The target is the SbsA Ig-like domain-containing protein from Spirosoma telluris, possibly a single domain of it.

Target sequence: MIGMAPFENGAQSVSTSTSVVTLRFSQKMDTRYYSFGKGPLGIESMARVKRLLGFSEDAKSFSFELEVKPNQRCQLMIGSSFRNENGDRLKPYLIDFKTID

Starting nanobody, numbered sequentially along the chain: QVQLVESGGGLVQAGGSLRLSCAASGNIYDIIQMGWYRQTPGSQRELVATIGSKDFDYAGNTNYVDSVKGRFTISGDNAKNTVYLQMSSLKPEDTAVYYCNLAADDDDDGILQPYWGQGTQVTVSS

Predicted structure:
């Protein structure tokens, strides 16, 4: 896991017009596996996934669309079902941000 | 206990058509989307087409890999939790095992994860 776009994790002023998030990995991933879950603030703060765009052709990124509400703290756990081609599981990664408007 | 049952695969000559079906059953809480992936030996599963579920404002939204655009059409029957892939102008390069995919939320834990069918072989001869 090397990053995400279009905003940095922890951003405090994410626009509600932002809809597509892309995860970037340092290694080629096994395209059979992904998982998303709630963060420590519980299901009421969980960002909702609207649509899965899936893995890139090189399997080094994964994209999805979020539904976010204005002026809220939002969390989404990127789960350990993600794994590389050797079966090494992703360390759980918490996406945590706040929307404006 | 989510089950996905694919059907409609088989052997067809190049230029021909096939229609795949996938019916989802079991304790399914919240379907986000369904779709088709394919895999050849030595490669990973590749996305072919997806369609959004009726539970979201984007129901009916479709996505295709570039290599099948204009030749394959995904459609769904949300009342039956069934997705179809109409494949036309088939090429030998389309030969693969085709897997049905369902992305769904588990109500108890809020975990979003994929469910996969067993696969159906499509073979396109030249």
């Amino acid at each position: 896991m090397i990053g995400m776009a279009p905003f940095e994790n922890g951003a405090q002023s994410v626009s509600t017009s932002t809809s597509v998030v892309t995860l970037r990995f340092s290694q080629k991933m096994d395209t059979r596996y992904y998982s998303f879950g709630k963060g420590p603030l519980g299901i009421e703060s969980m960002a909702r996934v609207k649509r899965l765009l899936g893995f890139s052709e090189d399997a080094k990124s994964f994209s999805f669309e979020l539904e976010v509400k204005p002026n809220q703290r939002c969390q989404l756990m990127i789960g350990s079902s993600f794994r590389n081609e050797n079966g090494d599981r992703l360390k759980p990664y918490l996406i945590d941000f706040k929307t404006i408007d | 206990q989510v089950q996905l049952v694919e059907s409609g695969g088989g052997l067809v000559q190049a230029g021909g058509s096939l229609r795949l079906s996938c019916a989802a059953s079991g304790n399914i809480y919240d379907i986000i989307q369904m779709g088709w992936y394919r895999q050849t030996p030595g490669s990973q599963r590749e996305l072919v087409a997806t369609i959004g579920s009726k539970d979201f404002d984007y129901a009916g939204n479709t996505n295709y890999v570039d290599s099948v655009k204009g030749r394959f059409t995904i459609s769904g029957d949300n009342a039956k939790n069934t997705v179809y892939l109409q494949m036309s102008s088939l090429k030998p390069e389309d030969t693969a095992v085709y897997y049905c995919n369902l992305a769904a939320d588990d109500d108890d834990d809020g975990i979003l994860q994929p469910y996969w069918g067993q696969g159906t072989q499509v073979t396109v001869s030249s």

All structures and outcomes here are computed predictions, and none is an experimental measurement.

## Positions 58 and 114

What happens when the binder takes Tyr58→Glu in CDR2 and Pro114→Leu in CDR3? The modelled interface deteriorates sharply, with no reliable pose. In the parent, here the starting nanobody, Tyr58 has no consistent contact, while Pro114 rests against target Tyr34. Losing that rigid ring is the likelier cause, though the edits are not separated.

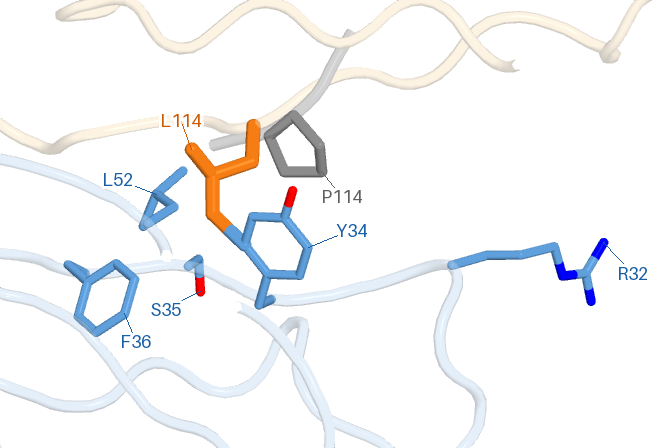
Pro114→Leu near target Tyr34 and Phe36, with the old side chain gray, the new one orange and target residues blue. Throughout, dashed lines are the polar contacts of just the one model drawn; a bond that most other predictions lack is treated as absent in the text.

## Positions 56 and 110

Can the binder accommodate Phe56→Pro in CDR2 and Gly110→Pro in CDR3? Predicted binding is essentially unchanged, and the parent stays. Position 56 loses its packing on target Lys50, while binder Ile32 gains packing on target Val49. Pro110, like the glycine, only grazes target Phe36. The Lys50 contact seems dispensable, or at least replaceable.

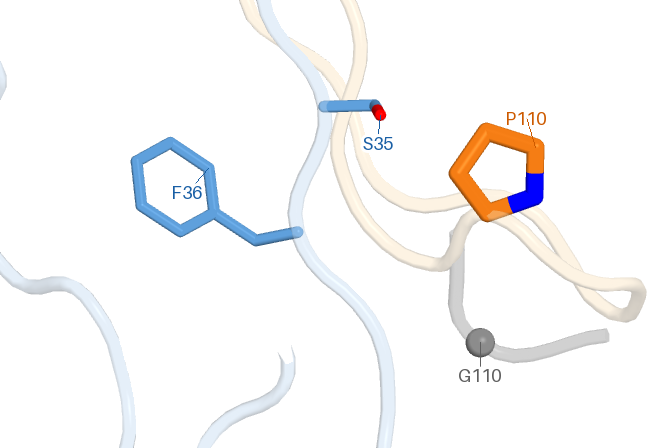
Gly110→Pro beside target Ser35 and Phe36, with the old binder superimposed on the new pose.

## Another pair at 58 and 114

What about Tyr58→Leu with Pro114→Thr? This variant comes out far behind in the prediction and has no dependable pose. Again the proline that lay against target Tyr34 is gone. It may both pack on the aromatic ring and hold CDR3 in shape, although Tyr58 has changed each time too.

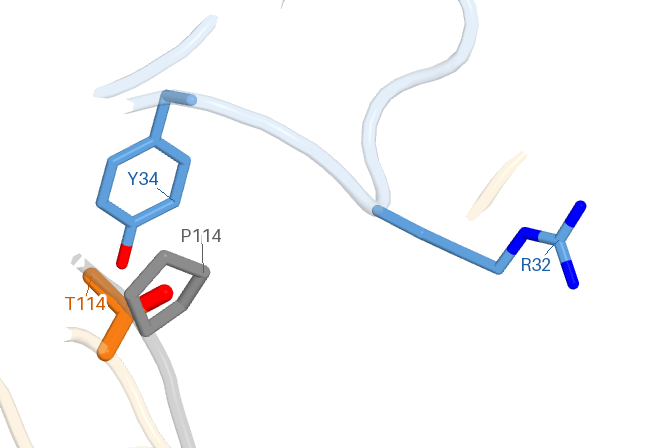
Pro114→Thr with target Arg32 and Tyr34.

## Positions 52 and 105

How does Gly52→Leu in CDR2 fare alongside Asp105→Gln in CDR3? The pair is predicted to boost binding greatly and becomes the parent. Neither old residue had a lasting contact. Now binder Leu52 packs against target Arg51, whose long aliphatic stem can suit a hydrophobic neighbor, and the uncharged Gln105 brushes target Met46. Either edit could contribute.

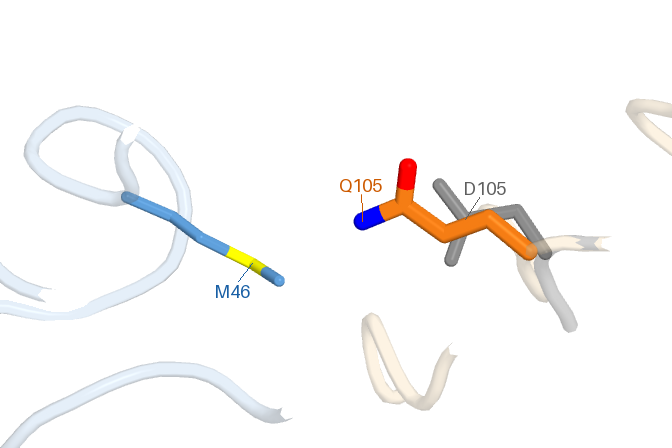
Asp105→Gln near target Met46.

## Positions 110 and 111

Do Gly110→Arg and Ile111→Trp in CDR3 make a difference? The variant comes out about level in the prediction, so the parent remains. Both positions had only glancing contacts. Arg110 now packs on target Ile43, and Trp111 spreads over target Ser35, Phe36, Gly37, Met77 and Gly79. Meanwhile, binder framework Gln44 loses packing on target Thr31 and Glu85, which may cancel the gain.

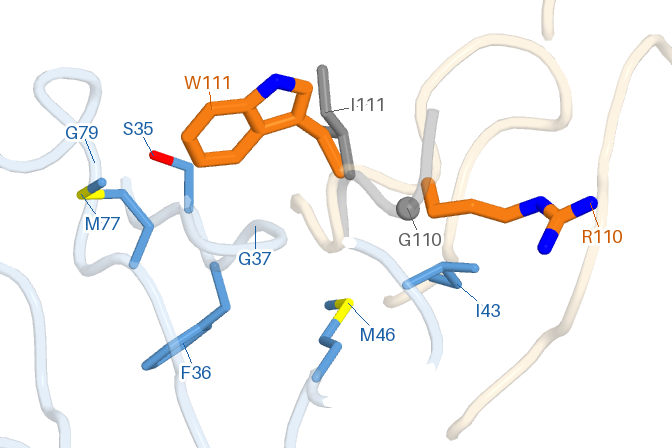
Gly110→Arg and Ile111→Trp among target Ser35, Phe36, Gly37, Ile43, Met77 and Gly79.

## Positions 103 and 109

What follows from Ala103→Tyr and Asp109→Ser, both in CDR3? They are predicted to diminish binding severely, leaving no trustworthy pose. Ala103 lightly touched target Tyr34 and Leu52, and Asp109 skimmed target Lys38. A tyrosine may be too large for the alanine's space, but the serine's share is unknown.

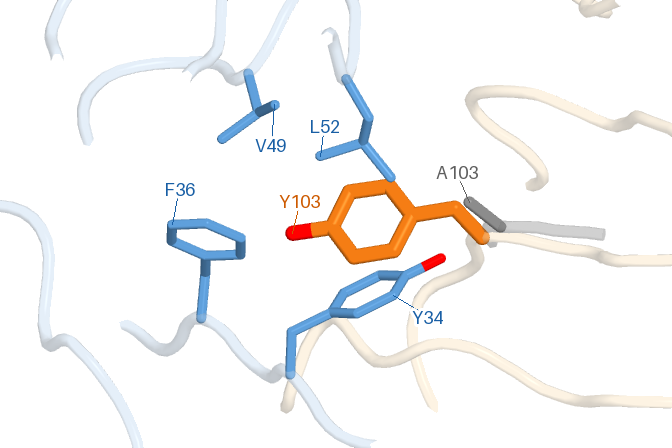
Ala103→Tyr among target Tyr34, Phe36, Val49 and Leu52.

## Positions 33 and 52

Suppose the binder takes Gln33→Leu in CDR1 and Leu52→Ile? The modelled interface deteriorates badly, and no pose is convincing. Gln33 packed on the target's own Leu52 and hydrogen-bonded to its backbone, a bond that a leucine side chain cannot make. Isoleucine, branching closer to the backbone, may also fit target Arg51 differently.

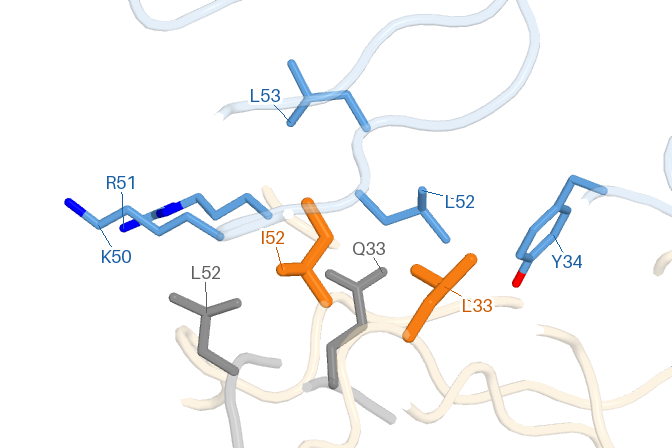
Gln33→Leu and Leu52→Ile facing target Lys50, Arg51, Leu52 and Leu53.

## Positions 32 and 112

Where do Ile32→Trp in CDR1 and Leu112→Met in CDR3 lead? Far behind the parent in the prediction, without a credible pose. Ile32 just reached target Val49 and Lys50. Leu112 formed a backbone-to-backbone hydrogen bond with target Phe36 and packed on Phe36, Val49 and Leu52. Tryptophan may crowd the interface, or flexible methionine may fill this hydrophobic patch less well.

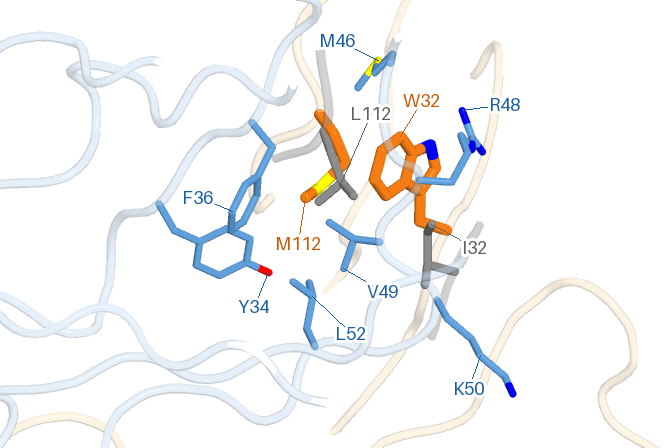
Ile32→Trp and Leu112→Met near target Phe36, Val49, Lys50 and Leu52.

## Positions 52 and 112

And if the binder's Leu52→Ile is paired with Leu112→Pro? Predicted binding diminishes steeply, and again no reliable pose emerges. Proline has no backbone NH and restricts the chain, so it could disrupt the pairing with target Phe36. Isoleucine also replaces the leucine against target Arg51, so the blame cannot be divided.

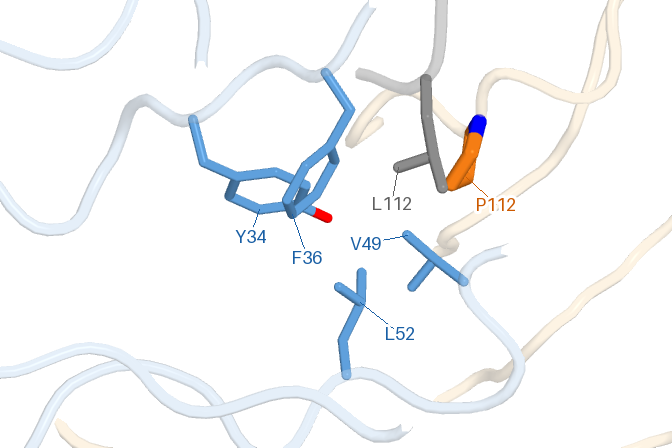
Leu112→Pro with target Tyr34, Phe36, Val49 and Leu52.

## Another pair at 33 and 52

How does the binder respond to Gln33→Leu with Leu52→Tyr? It comes out well behind in the prediction, by a large margin. Tyr52 keeps the packing on target Arg51 and adds a hydrogen bond to the backbone of target Leu52. But Leu33 loses glutamine's bond to that residue and scarcely reaches it. Binder Gln44 also loses its bond to the target Thr31 backbone and its packing on Thr31 and Glu85. The new bond apparently cannot compensate.

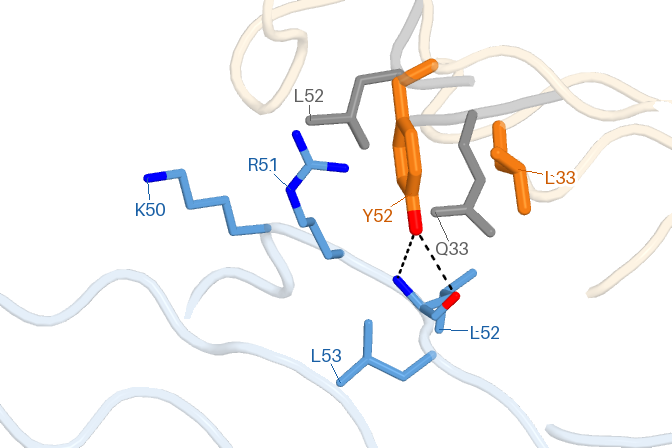
Gln33→Leu and Leu52→Tyr beside target Arg51 and Leu52.

## Another pair at 52 and 112

What do Leu52→Val and Leu112→Asn do in the binder? The modelled interface deteriorates greatly. Val52 still meets target Arg51, but polar Asn112 leaves the hydrophobic patch, and its backbone bonds to target Ser81. Binder Ile111 takes over the backbone pairing with target Phe36 and packs on it, while binder Asp108 forms a salt bridge with target Lys38. CDR3 seems to have slipped into a less favorable register.

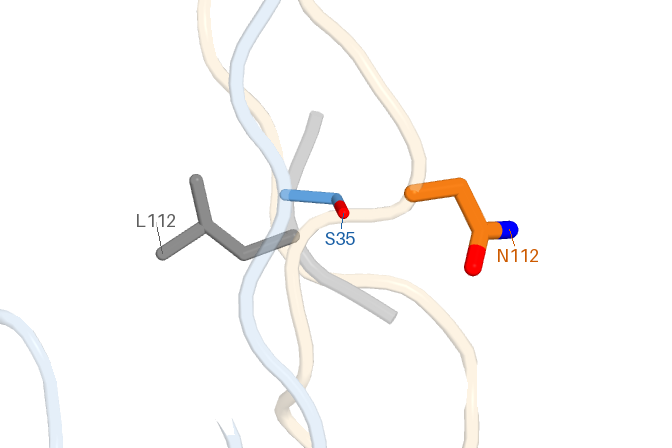
Leu112→Asn near target Ser35, with the old binder superimposed on the new pose.

## Positions 109 and 112

How do Asp109→Thr and Leu112→Ile compare with the parent? The modelled interface improves, and this variant becomes the parent. Ile112 keeps the backbone bond to target Phe36 and the packing on Phe36 and Val49, while trading target Leu52 for Met46. Its branched, hydrophobic shape plausibly suits this patch. Thr109 only skims target Lys38, as aspartate did, yet it may share the credit.

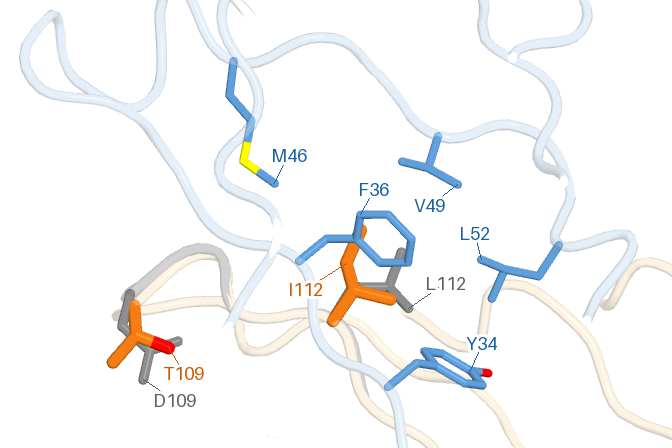
Asp109→Thr and Leu112→Ile, with target Phe36, Met46, Val49 and Leu52.

## Positions 29 and 58

Do Tyr29→Arg in CDR1 and Tyr58→Thr in CDR2 matter? Predicted binding holds about steady, and the parent is kept. Neither position engages the target consistently, before or after. Since Tyr58 can be replaced here, the earlier losses point more toward Pro114, though those variants used other residues at 58 and an earlier parent.

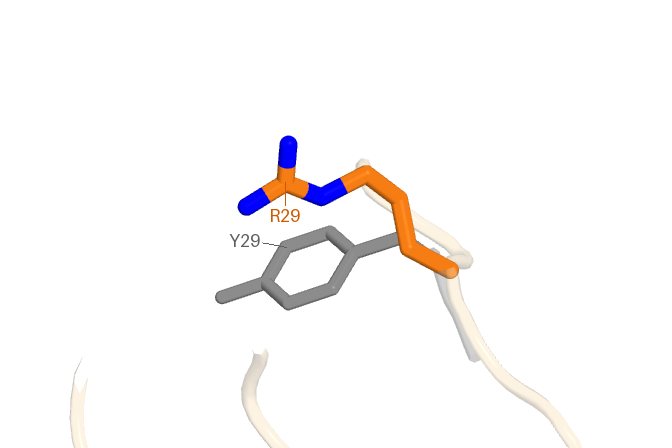
Tyr29→Arg, with no target residue close enough to draw.

## Positions 111 and 113

What is the effect of Ile111→Asp and Gln113→Tyr in CDR3? Together they are predicted to diminish binding. Tyr113 packs on target Ser35, where glutamine only grazed Tyr34, but binder Ile112 loses its packing on target Met46. Asp111 brings a charge to the edge of target Phe36 and Gly37, which offer no countercharge.

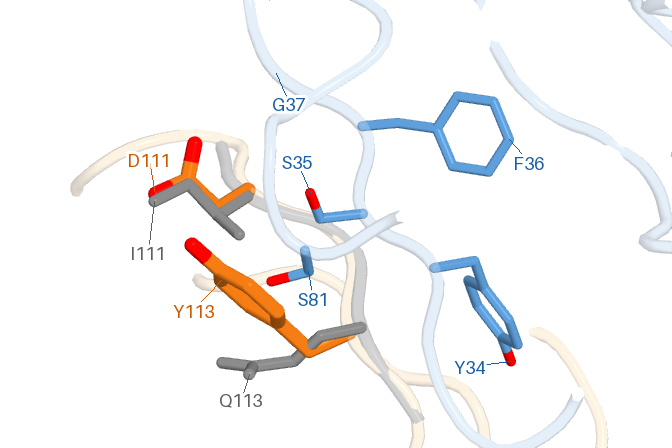
Ile111→Asp and Gln113→Tyr near target Tyr34, Ser35, Phe36 and Gly37.

## Positions 29 and 111

What if Ile111→Asp comes with Tyr29→Arg instead? This variant falls behind in the prediction too. Arg29 still has no steady contact and was tolerated earlier, so the aspartate is the likelier cause. It merely brushes target Phe36 and Gly37, but a carboxylate may sit less comfortably beside that aromatic ring than isoleucine does.

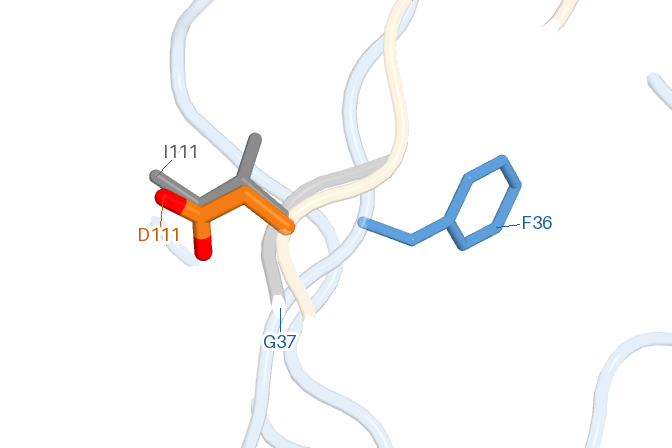
Ile111→Asp beside target Phe36 and Gly37.

## Positions 104 and 109

What comes of Ala104→Lys and Thr109→Asp in CDR3? The modelled interface deteriorates, and the parent stands. Position 104 makes no stable contact either way, and position 109 still only skims target Lys38, so the contacts do not explain the loss. Restoring the aspartate may undo part of the earlier gain, but the lysine could also be responsible.

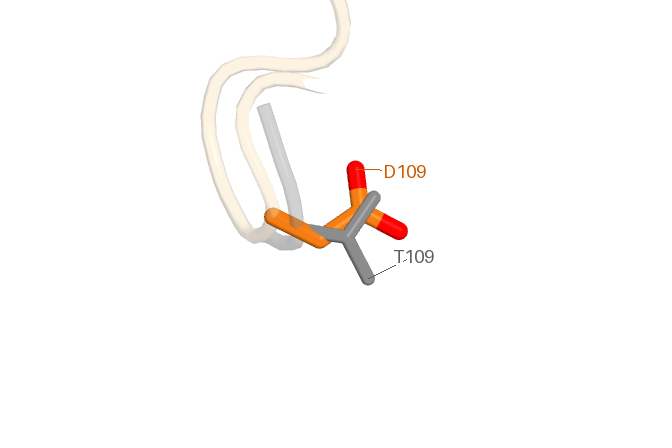
Thr109→Asp, with no target residue near enough to draw.

## What the predictions favor

The best design carries Gly52→Leu, Asp105→Gln, Asp109→Thr and Leu112→Ile. It comes out far ahead of the starting nanobody in the prediction, with a confidently modelled interface.

Its sequence: QVQLVESGGGLVQAGGSLRLSCAASGNIYDIIQMGWYRQTPGSQRELVATILSKDFDYAGNTNYVDSVKGRFTISGDNAKNTVYLQMSSLKPEDTAVYYCNLAAQDDDTGIIQPYWGQGTQVTVSS

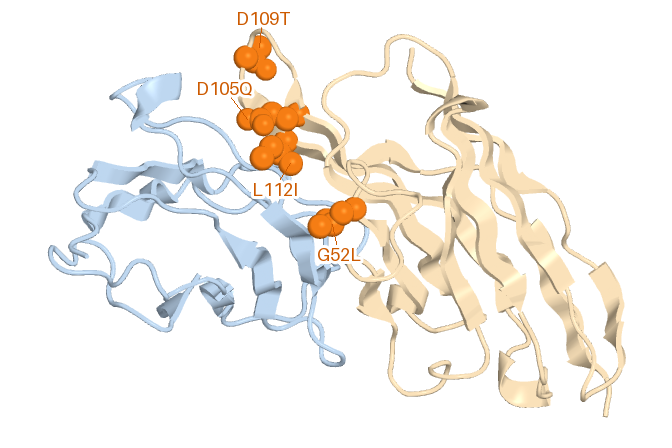
The whole final complex, with the target pale blue, the binder pale orange and the side chains that differ from the start as orange spheres.

So what does this target want? The predictions favor hydrogen bonds to its backbone, supported by snug hydrophobic packing. In CDR3, that means a branched hydrophobic residue at 112, with isoleucine in the best design, pairing with the target Phe36 backbone and covering Phe36, Met46 and Val49. It also means Pro114 against target Tyr34. Along the target's strand, the favored binder residues are Gln33, bonding to the Leu52 backbone, and leucine at 52, lying against Arg51.

The framework carries the rest, although no variant edits it. Binder Gln44 hydrogen-bonds with target Met29, Thr31 and Glu85. Binder Arg45 and Trp116 both pack on target Arg32, and bond to Thr31 and the Arg32 backbone respectively.

Binder positions 29, 56, 58 and 110 appear more tolerant. The predictions disfavor variants that replace Gln33 or Pro114, put bulky aromatics at 32 or 103, place aspartate at 111, or put proline, asparagine or methionine at 112. Each of these comes from paired edits, so the individual blame is inferred. Added contacts bring no predicted gain in the variants that also loosen existing ones.